Side-chain swaps in a minibinder against a TetR family regulator

The target was a TetR family transcriptional regulator from Pseudomonadota, or possibly one domain of it. Its binding site combined a helical surface with an exposed strand near the C-terminus and the adjoining loops.

Target sequence: MVNNSSQMRAKTMARPRTFDESTVLTAVAEAFWTQGYEATSTRDLVNRTGLNQPSLYNAFGDKRSLYRRALVHYLECSVRDRIRRLEALPNAGMAITGFFAEVLSRTLNDPFHRGCLLVNSALEANAEDMDLRQAVAEEFDAIRSFFEGRLQAFRLQSVDSVEIDVKQGAHHLLSVLLGIRVLARINPDPACVTDAIGIAIKSLGLPPLALAMFTENHCTESI

Starting minibinder, 65 residues: MKRFRAYRLWEDDDGSSVYLLNPDAGYSEEDYEAFSRFFNRSEGRRRLFAEDLDDGEVIIEIEED

Predicted structure:
């Protein structure tokens, strides 16, 4: 073994970081999102991050730890951000419909058909990867809890007094979401995705999926 | 001219924005269908006016065919 006395001294002392963790984890997440866990090599990660293998693994642990950290980073920047934005909407039903609107748009407009890193992680986790399985389960529960909380608020806001079991509704919405994200990997017929969302929304009395898209290079006004 | 109260949900990479019609504004099923027509047909279509409201809504005017 090559002498590591300088590395041993560095291991006992804090060192300044020479890279931005967020930028590295974004690149790692994109690699895993595009190629999957098993197909992504250490060389791929080195090429994508610009870090050599010792720097990458000293900072983040082994490949499984790196994957888990990249997944958590991805979730903070995507799913958690989406939930925060949608919880700010005054209409609780719109928060749910808006969640599926974003999913629909991203599904139909992803030229690489990558699906969802969270769902892909659930399918790739094995029994021995307890930390990854727990991170995935916690995030699915966070999404389910968002749906349940918005359904409960929607029921209180609704003049129609639709009687829904908000827990059962949240489980249903989570299942529809997961189905759509799996379908996204195989370039689905747009009608397949829109029908699944539309029926789920209608069955719960939620606001309909009425989306429009405009190119805005000339029609903005400041307030 | 048709006026729609909507929420701007996000901006796509090509600079277009995606809007969701506000259900509390009393729109009919016909209005929802008219608004949704622009999701798959919005290429090149401009809205005539967009005004941000205090509650985070946007008023969108769309030329009728």
């Amino acid at each position: 073994m090559v002498n590591n006395s300088s590395q041993m001294r560095a291991k006992t002392m804090a060192r300044p970081r020479t890279f931005d963790e967020s930028t590295v984890l974004t690149a790692v997440a994109e690699a895993f999102w595009t190629q999957g866990y098993e197909a992504t090599s250490t060389r791929d990660l080195v090429n994508r991050t610009g870090l050599n293998q010792p720097s990458l693994y000293n900072a983040f642990g082994d490949k499984r730890s790196l994957y888990r950290r990249a997944l958590v980073h991805y979730l903070e920047c995507s799913v958690r951000d989406r939930i925060r934005r949608l919880e700010a909407l005054p209409n609780a039903g719109m928060a749910i419909t808006g969640f599926f609107a974003e999913v629909l748009s991203r599904t139909l407009n992803d030229p690489f058909h990558r699906g969802c890193l969270l769902v892909n992680s659930a399918l790739e986790a094995n029994a021995e990867d307890m930390d990854l399985r727990q991170a995935v389960a916690e995030e699915f529960d966070a999404i389910r809890s968002f749906f349940e909380g918005r359904l409960q608020a929607f029921r209180l806001q609704s003049v129609d007094s639709v009687e829904i079991d908000v827990k059962q509704g949240a489980h249903h919405l989570l299942s529809v979401l997961l189905g759509i994200r799996v379908l996204a990997r195989i370039n689905p017929d747009p009608a397949c995705v829109t029908d699944a969302i539309g029926i789920a929304i209608k069955s719960l009395g939620l606001p309909p999926l009425a989306l429009a898209m405009f190119t805005e290079n000339h029609c903005t006004e400041s307030i | 001219m048709k006026r729609f109260r909507a929420y701007r949900l996000w901006e796509d990479d090509d600079g277009s924005s995606v809007y969701l019609l506000n259900p509390d504004a009393g729109y009919s099923e016909e209005d929802y269908e008219a608004f949704s027509r622009f999701f798959n047909r919005s290429e090149g279509r401009r809205r005539l006016f967009a005004e941000d409201l205090d509650d985070g809504e946007v008023i969108i005017e769309i030329e009728e065919d």

All structures and outcomes described here were computed, not measured. In the starting model, the binder's second strand paired with target strand A210–T215, while its first strand lay against the target's helices. Each step altered the incumbent, meaning the best design so far.

Step 1. The swap D12E lengthened an acidic side chain in the binder's first strand that had grazed target S105, N109 and M213. For this variant, the predicted strength of binding grew, and it became the incumbent. E12 only brushed S105 and M213, so the contacts did not explain the gain.

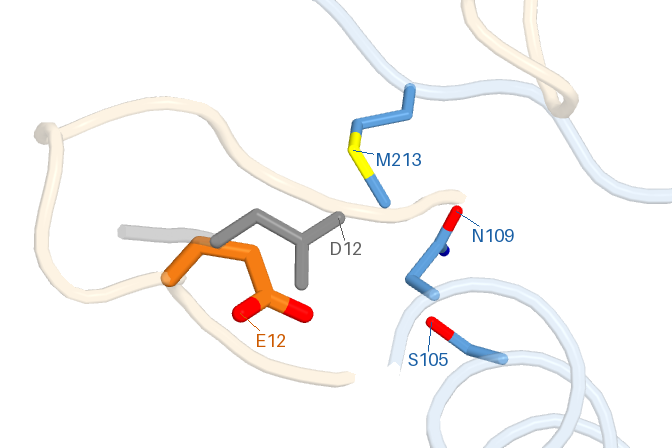
D12E near target S105, N109 and M213, with the old side chain in gray, the new one in orange and target residues in blue. Here and below, any dashes link polar atoms that lie close in one sampled model; some don't hold up in repeat predictions, and the text doesn't count them.

Step 2. F35Y added a hydroxyl to a ring in the binder's helix that had rested on target A210, L211 and A212. In modelled binding, the swap made the binder inferior to the incumbent. The variant could not be placed reliably on the target. One plausible reason was the cost of burying a polar group against nonpolar side chains.

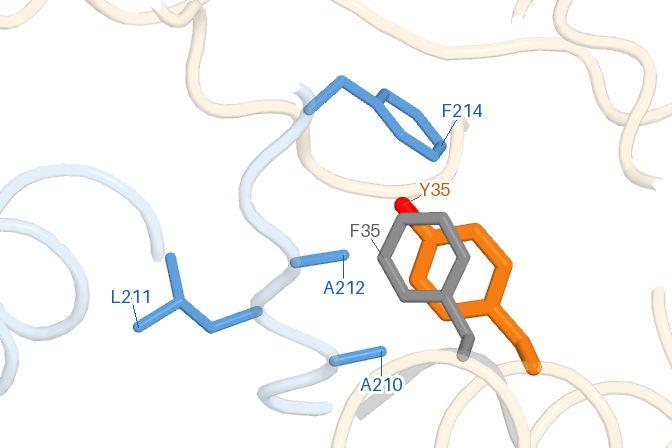
F35Y beside target A210, L211, A212 and F214.

Step 3. F38Y and F39L were made together at the end of the binder's helix. F38 had shared a backbone hydrogen bond with target M213, and F39 had leaned on L211 and A212. The predicted binding outlook was negative, and the pair was dropped. Y38 held no lasting contact, while L39 only skimmed A212 and M213. This corner seemed to have loosened, though either swap could have been responsible.

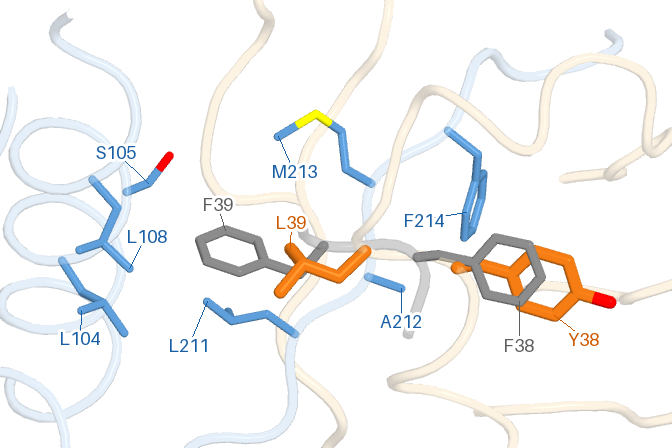
F38Y and F39L near target L104, S105, L108 and L211–F214.

Step 4. R8N replaced a first-strand arginine that had formed a salt bridge with target E216. The computed strength of binding persisted at about the same level, and the incumbent stayed. N8 found no regular partner. Binder Y19 lost its hydrogen bond to E216, and binder R47 gained packing on target F214 as L48 lost it. The salt bridge may have been worth little, as is common where water competes for charges.

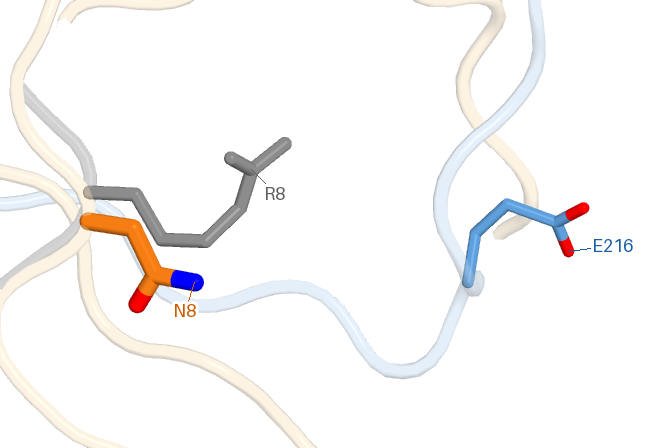
R8N and target E216.

Step 5. W10N put a small polar residue in place of a first-strand tryptophan that had covered target A101, E102 and S105. The swap was predicted to leave the binder weaker than the incumbent. No dependable model of the complex emerged, but asparagine probably could not replace the broad ring against this helix.

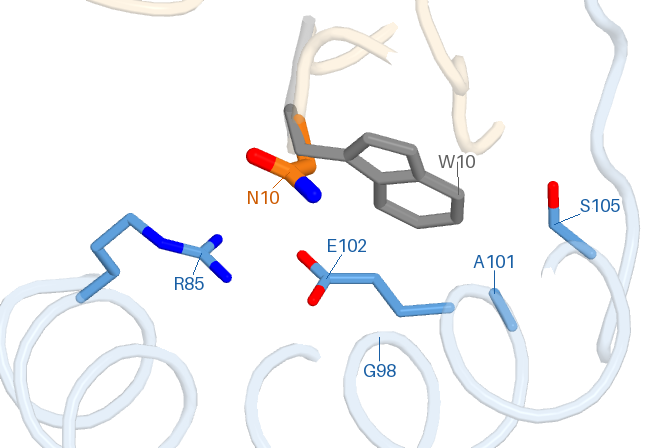
W10N with target residues including A101, E102 and S105.

Step 6. R8L exchanged the arginine paired with target E216 for a nonpolar side chain. The modelled outlook for binding was neutral, so R8 remained. L8 made no persistent contact, and binder L20 slipped off target L209. With two unlike replacements tolerated, the charge at this position appeared dispensable.

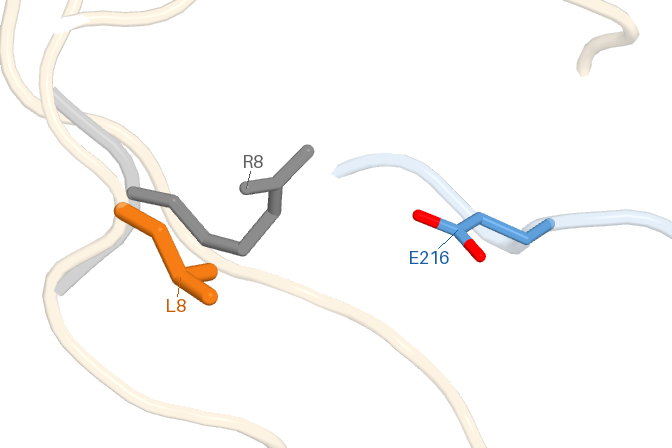
R8L and target E216.

Step 7. Y7F and S16T altered the binder's first and second strands, where Y7 had lain against target L89 and M94, and S16 against M213. For this variant, the expected strength of binding shrank sharply, and both swaps were discarded. Its placement on the target was uncertain. The missing hydroxyl at position 7, the added methyl at 16, or both could have done the damage.

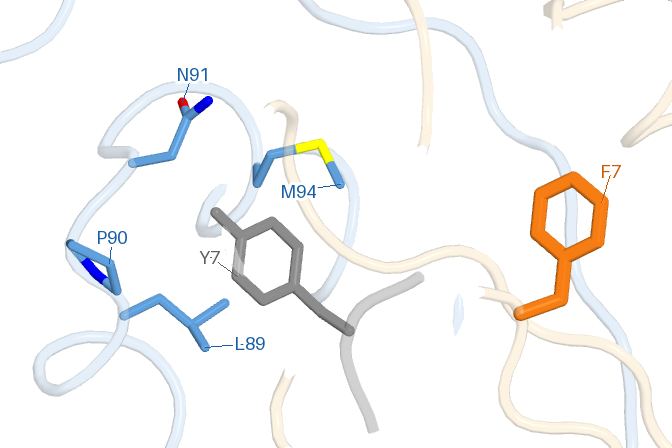
Y7F, with the variant laid onto the earlier design's pose, near target L89, P90, N91 and M94.

Step 8. R47K kept the positive charge of a binder loop residue that had just reached target N217. In predicted binding, the variant was on par with the incumbent and was not adopted. K47 settled against N217, and binder V18 picked up target L211. These extra contacts apparently added little, and either basic side chain seemed to serve.

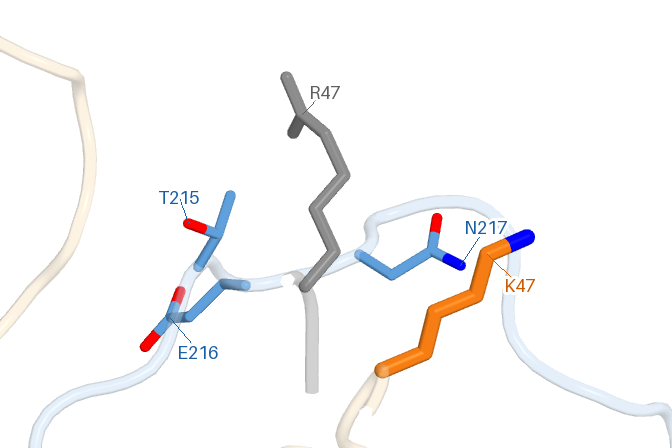
R47K beside target T215, E216 and N217.

Step 9. L20Y enlarged a second-strand leucine that had nestled among target M94, T97, L209, A210 and L211. The computed binding outlook was unfavorable, and leucine stayed. The prediction gave no trustworthy bound arrangement. Tyrosine was perhaps too long and polar for this mostly hydrophobic recess between the target's helix and strand.

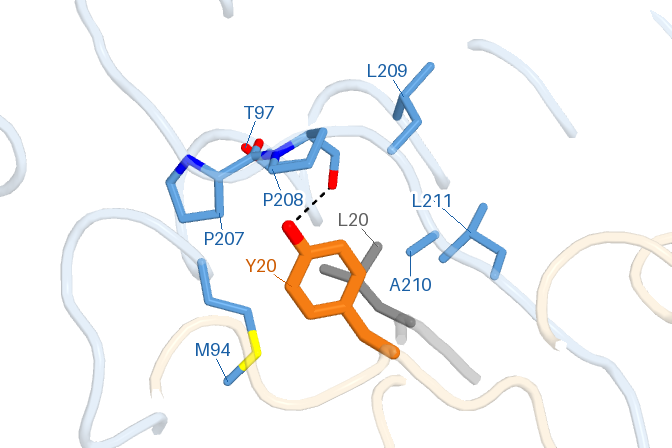
L20Y among target M94, T97 and P207–L211.

Step 10. Y32N and R45H came as a pair. Y32, in the binder's helix, had rested on target P208 and A210, while R45, in a loop, had no consistent contact. The predicted strength of binding grew greatly, and both swaps entered the incumbent. N32 still met A210, H45 had no stable partner in this model, and binder S36 gained a hydrogen bond to the backbone of target L211. A smaller residue at 32 may have let the helix sit closer, but neither swap was tested alone.

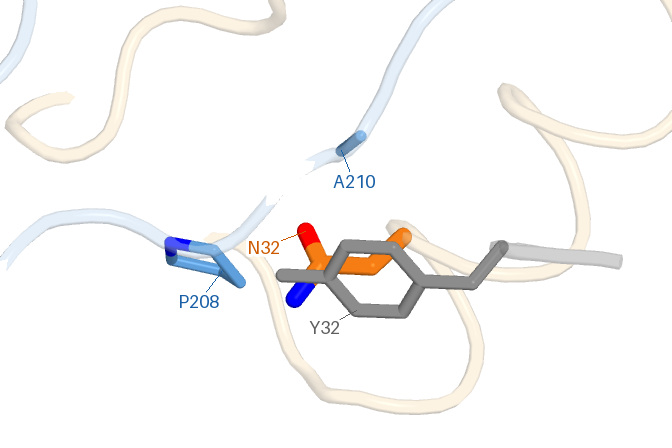
Y32N next to target P208 and A210.

Step 11. L48V shortened a side chain in the binder's third strand that had touched target F214 and C219. In modelled binding, the variant was superior to the incumbent and replaced it. V48 stayed on F214 and formed backbone hydrogen bonds with target T215 and N217. Binder Y19, F38 and R46 also gained packing on target E216, A212 and F214, respectively. Valine favors an extended backbone, which may have helped the chains pair here, as may its smaller size.

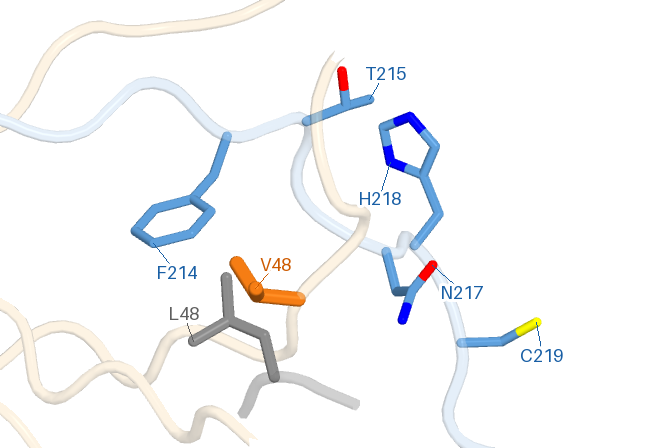
L48V with target F214, T215, N217, H218 and C219.

Step 12. D24T changed a binder loop aspartate that had hydrogen-bonded to target N91. The predicted outlook for binding was strongly negative, and the swap was rejected. T24 made no lasting contact. Farther away, binder L9 lost its backbone hydrogen bond to target R85, and binder F38 came off A212. The carboxylate seemed to anchor this loop in a way that threonine's hydroxyl could not.

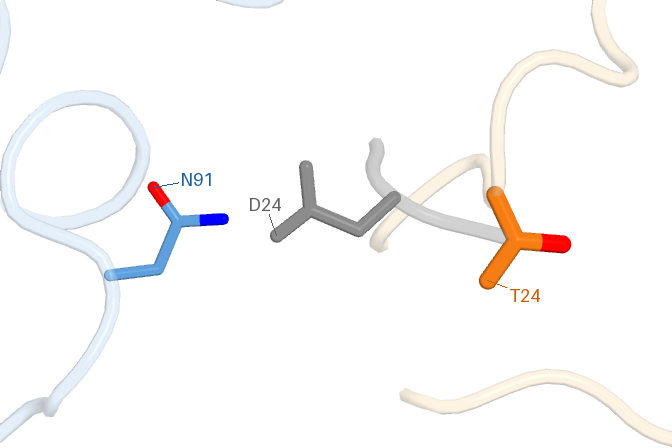
D24T and target N91.

Step 13. Y7L removed the first-strand ring that had spanned target L89, P90 and M94. The computed strength of binding fell steeply, so tyrosine was retained. L7 reached L89 and M94 but not P90. Binder P23 traded target M94 for P208, and the links from binder L9 to target R85 and from binder E12 to target R106 were lost. New packing by binder L20 and N22 did not compensate, suggesting that the ring had helped seat the whole strand.

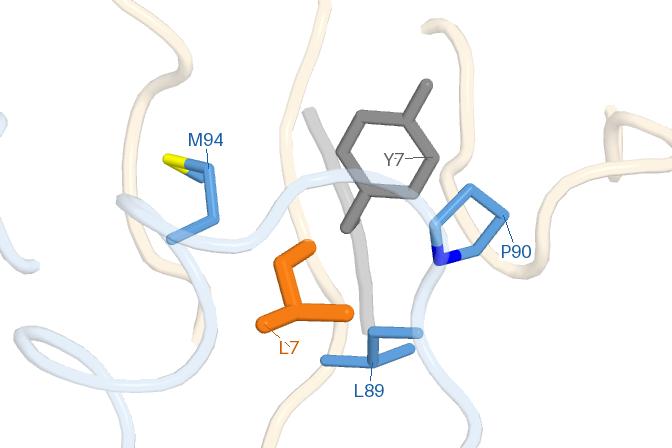
Y7L against target L89, P90 and M94.

Step 14. N40H replaced an asparagine in the loop after the binder's helix that had hydrogen-bonded to target N109. The variant was expected to bind about as well as the incumbent, which stayed in place. H40 only grazed target L108, so the lost bond had probably contributed little.

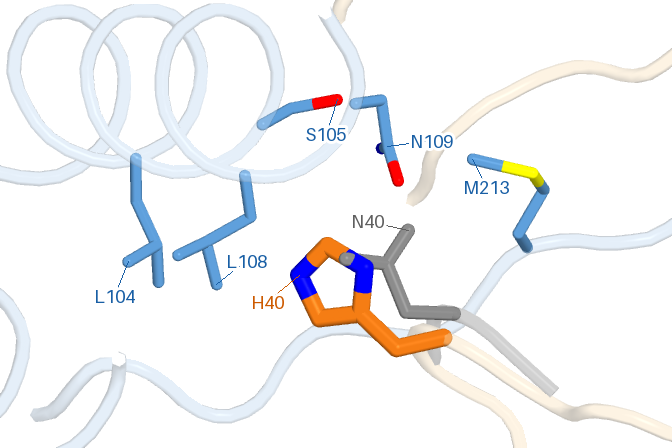
N40H with target residues including L108 and N109.

Step 15. Y7Q and V48A were combined. Y7 had covered target L89, P90 and M94, while V48 had touched F214 and paired with the backbone of T215 and N217. The modelled binding outlook was negative, and neither swap was kept. A48 preserved the valine's contacts, but Q7 held only L89. As with Y7L, binder L9 lost its bond to target R85 and binder P23 left M94. That made Y7Q the likelier cause, although the pair did not isolate it.

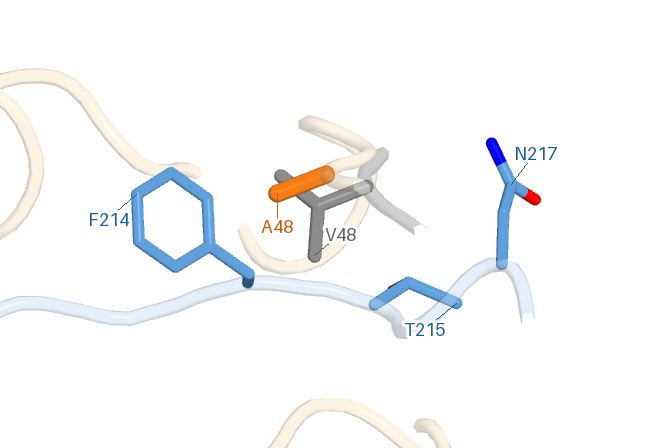
V48A beside target F214, T215 and N217.

Step 16. W10Y put a smaller aromatic ring where tryptophan had lain across target A101, E102 and S105. The predicted strength of binding shrank, and the incumbent stood. Y10 left A101, met E102 and R106, and hydrogen-bonded to S105. Binder E12 and H45 also gained hydrogen bonds, to target S105 and T215 respectively. Taken with W10N, this suggested that broad nonpolar coverage mattered more here than added polar bonds.

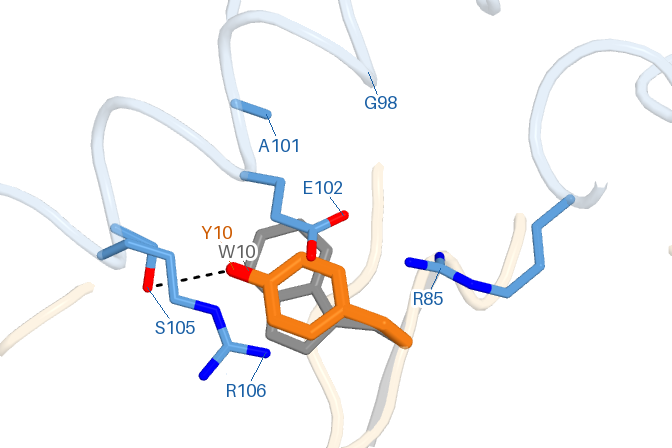
W10Y with target residues including A101, E102, S105 and R106.

The best design overall came from step 11 and carried D12E, Y32N, R45H and L48V. It was predicted to bind far better than the start, with a confidently modelled interface.

Final sequence: MKRFRAYRLWEEDDGSSVYLLNPDAGYSEEDNEAFSRFFNRSEGHRRVFAEDLDDGEVIIEIEED

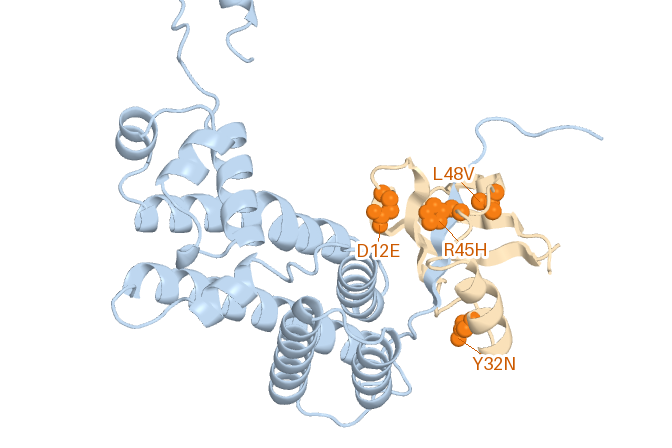
The whole final complex, with the target in pale blue, the binder in pale orange and the side chains that differ from the start as orange spheres.

For this target, the predictions favored a binder that paired backbone to backbone with the exposed strand, through S17, Y19 and L21 and also through F38, R46 and V48. Largely hydrophobic side chains covered that pairing: binder F35, F38 and F39 lay along it, Y19, V48, I60 and I62 gathered around target F214, and L20 filled the recess beside target M94. Toward the helices and their loop, the models preferred tyrosine at binder position 7, tryptophan at 10 and aspartate at 24, facing target N91.

They also favored glutamate at 12, which formed a salt bridge with target R106 in the final model, valine over leucine at 48, and N32 together with H45. Binder positions 8, 40 and 47 tolerated the swaps tried. The predictions argued against smaller side chains at 7 or 10, threonine at 24, tyrosine at 20 or 35, and the pairs F38Y with F39L and Y7F with S16T.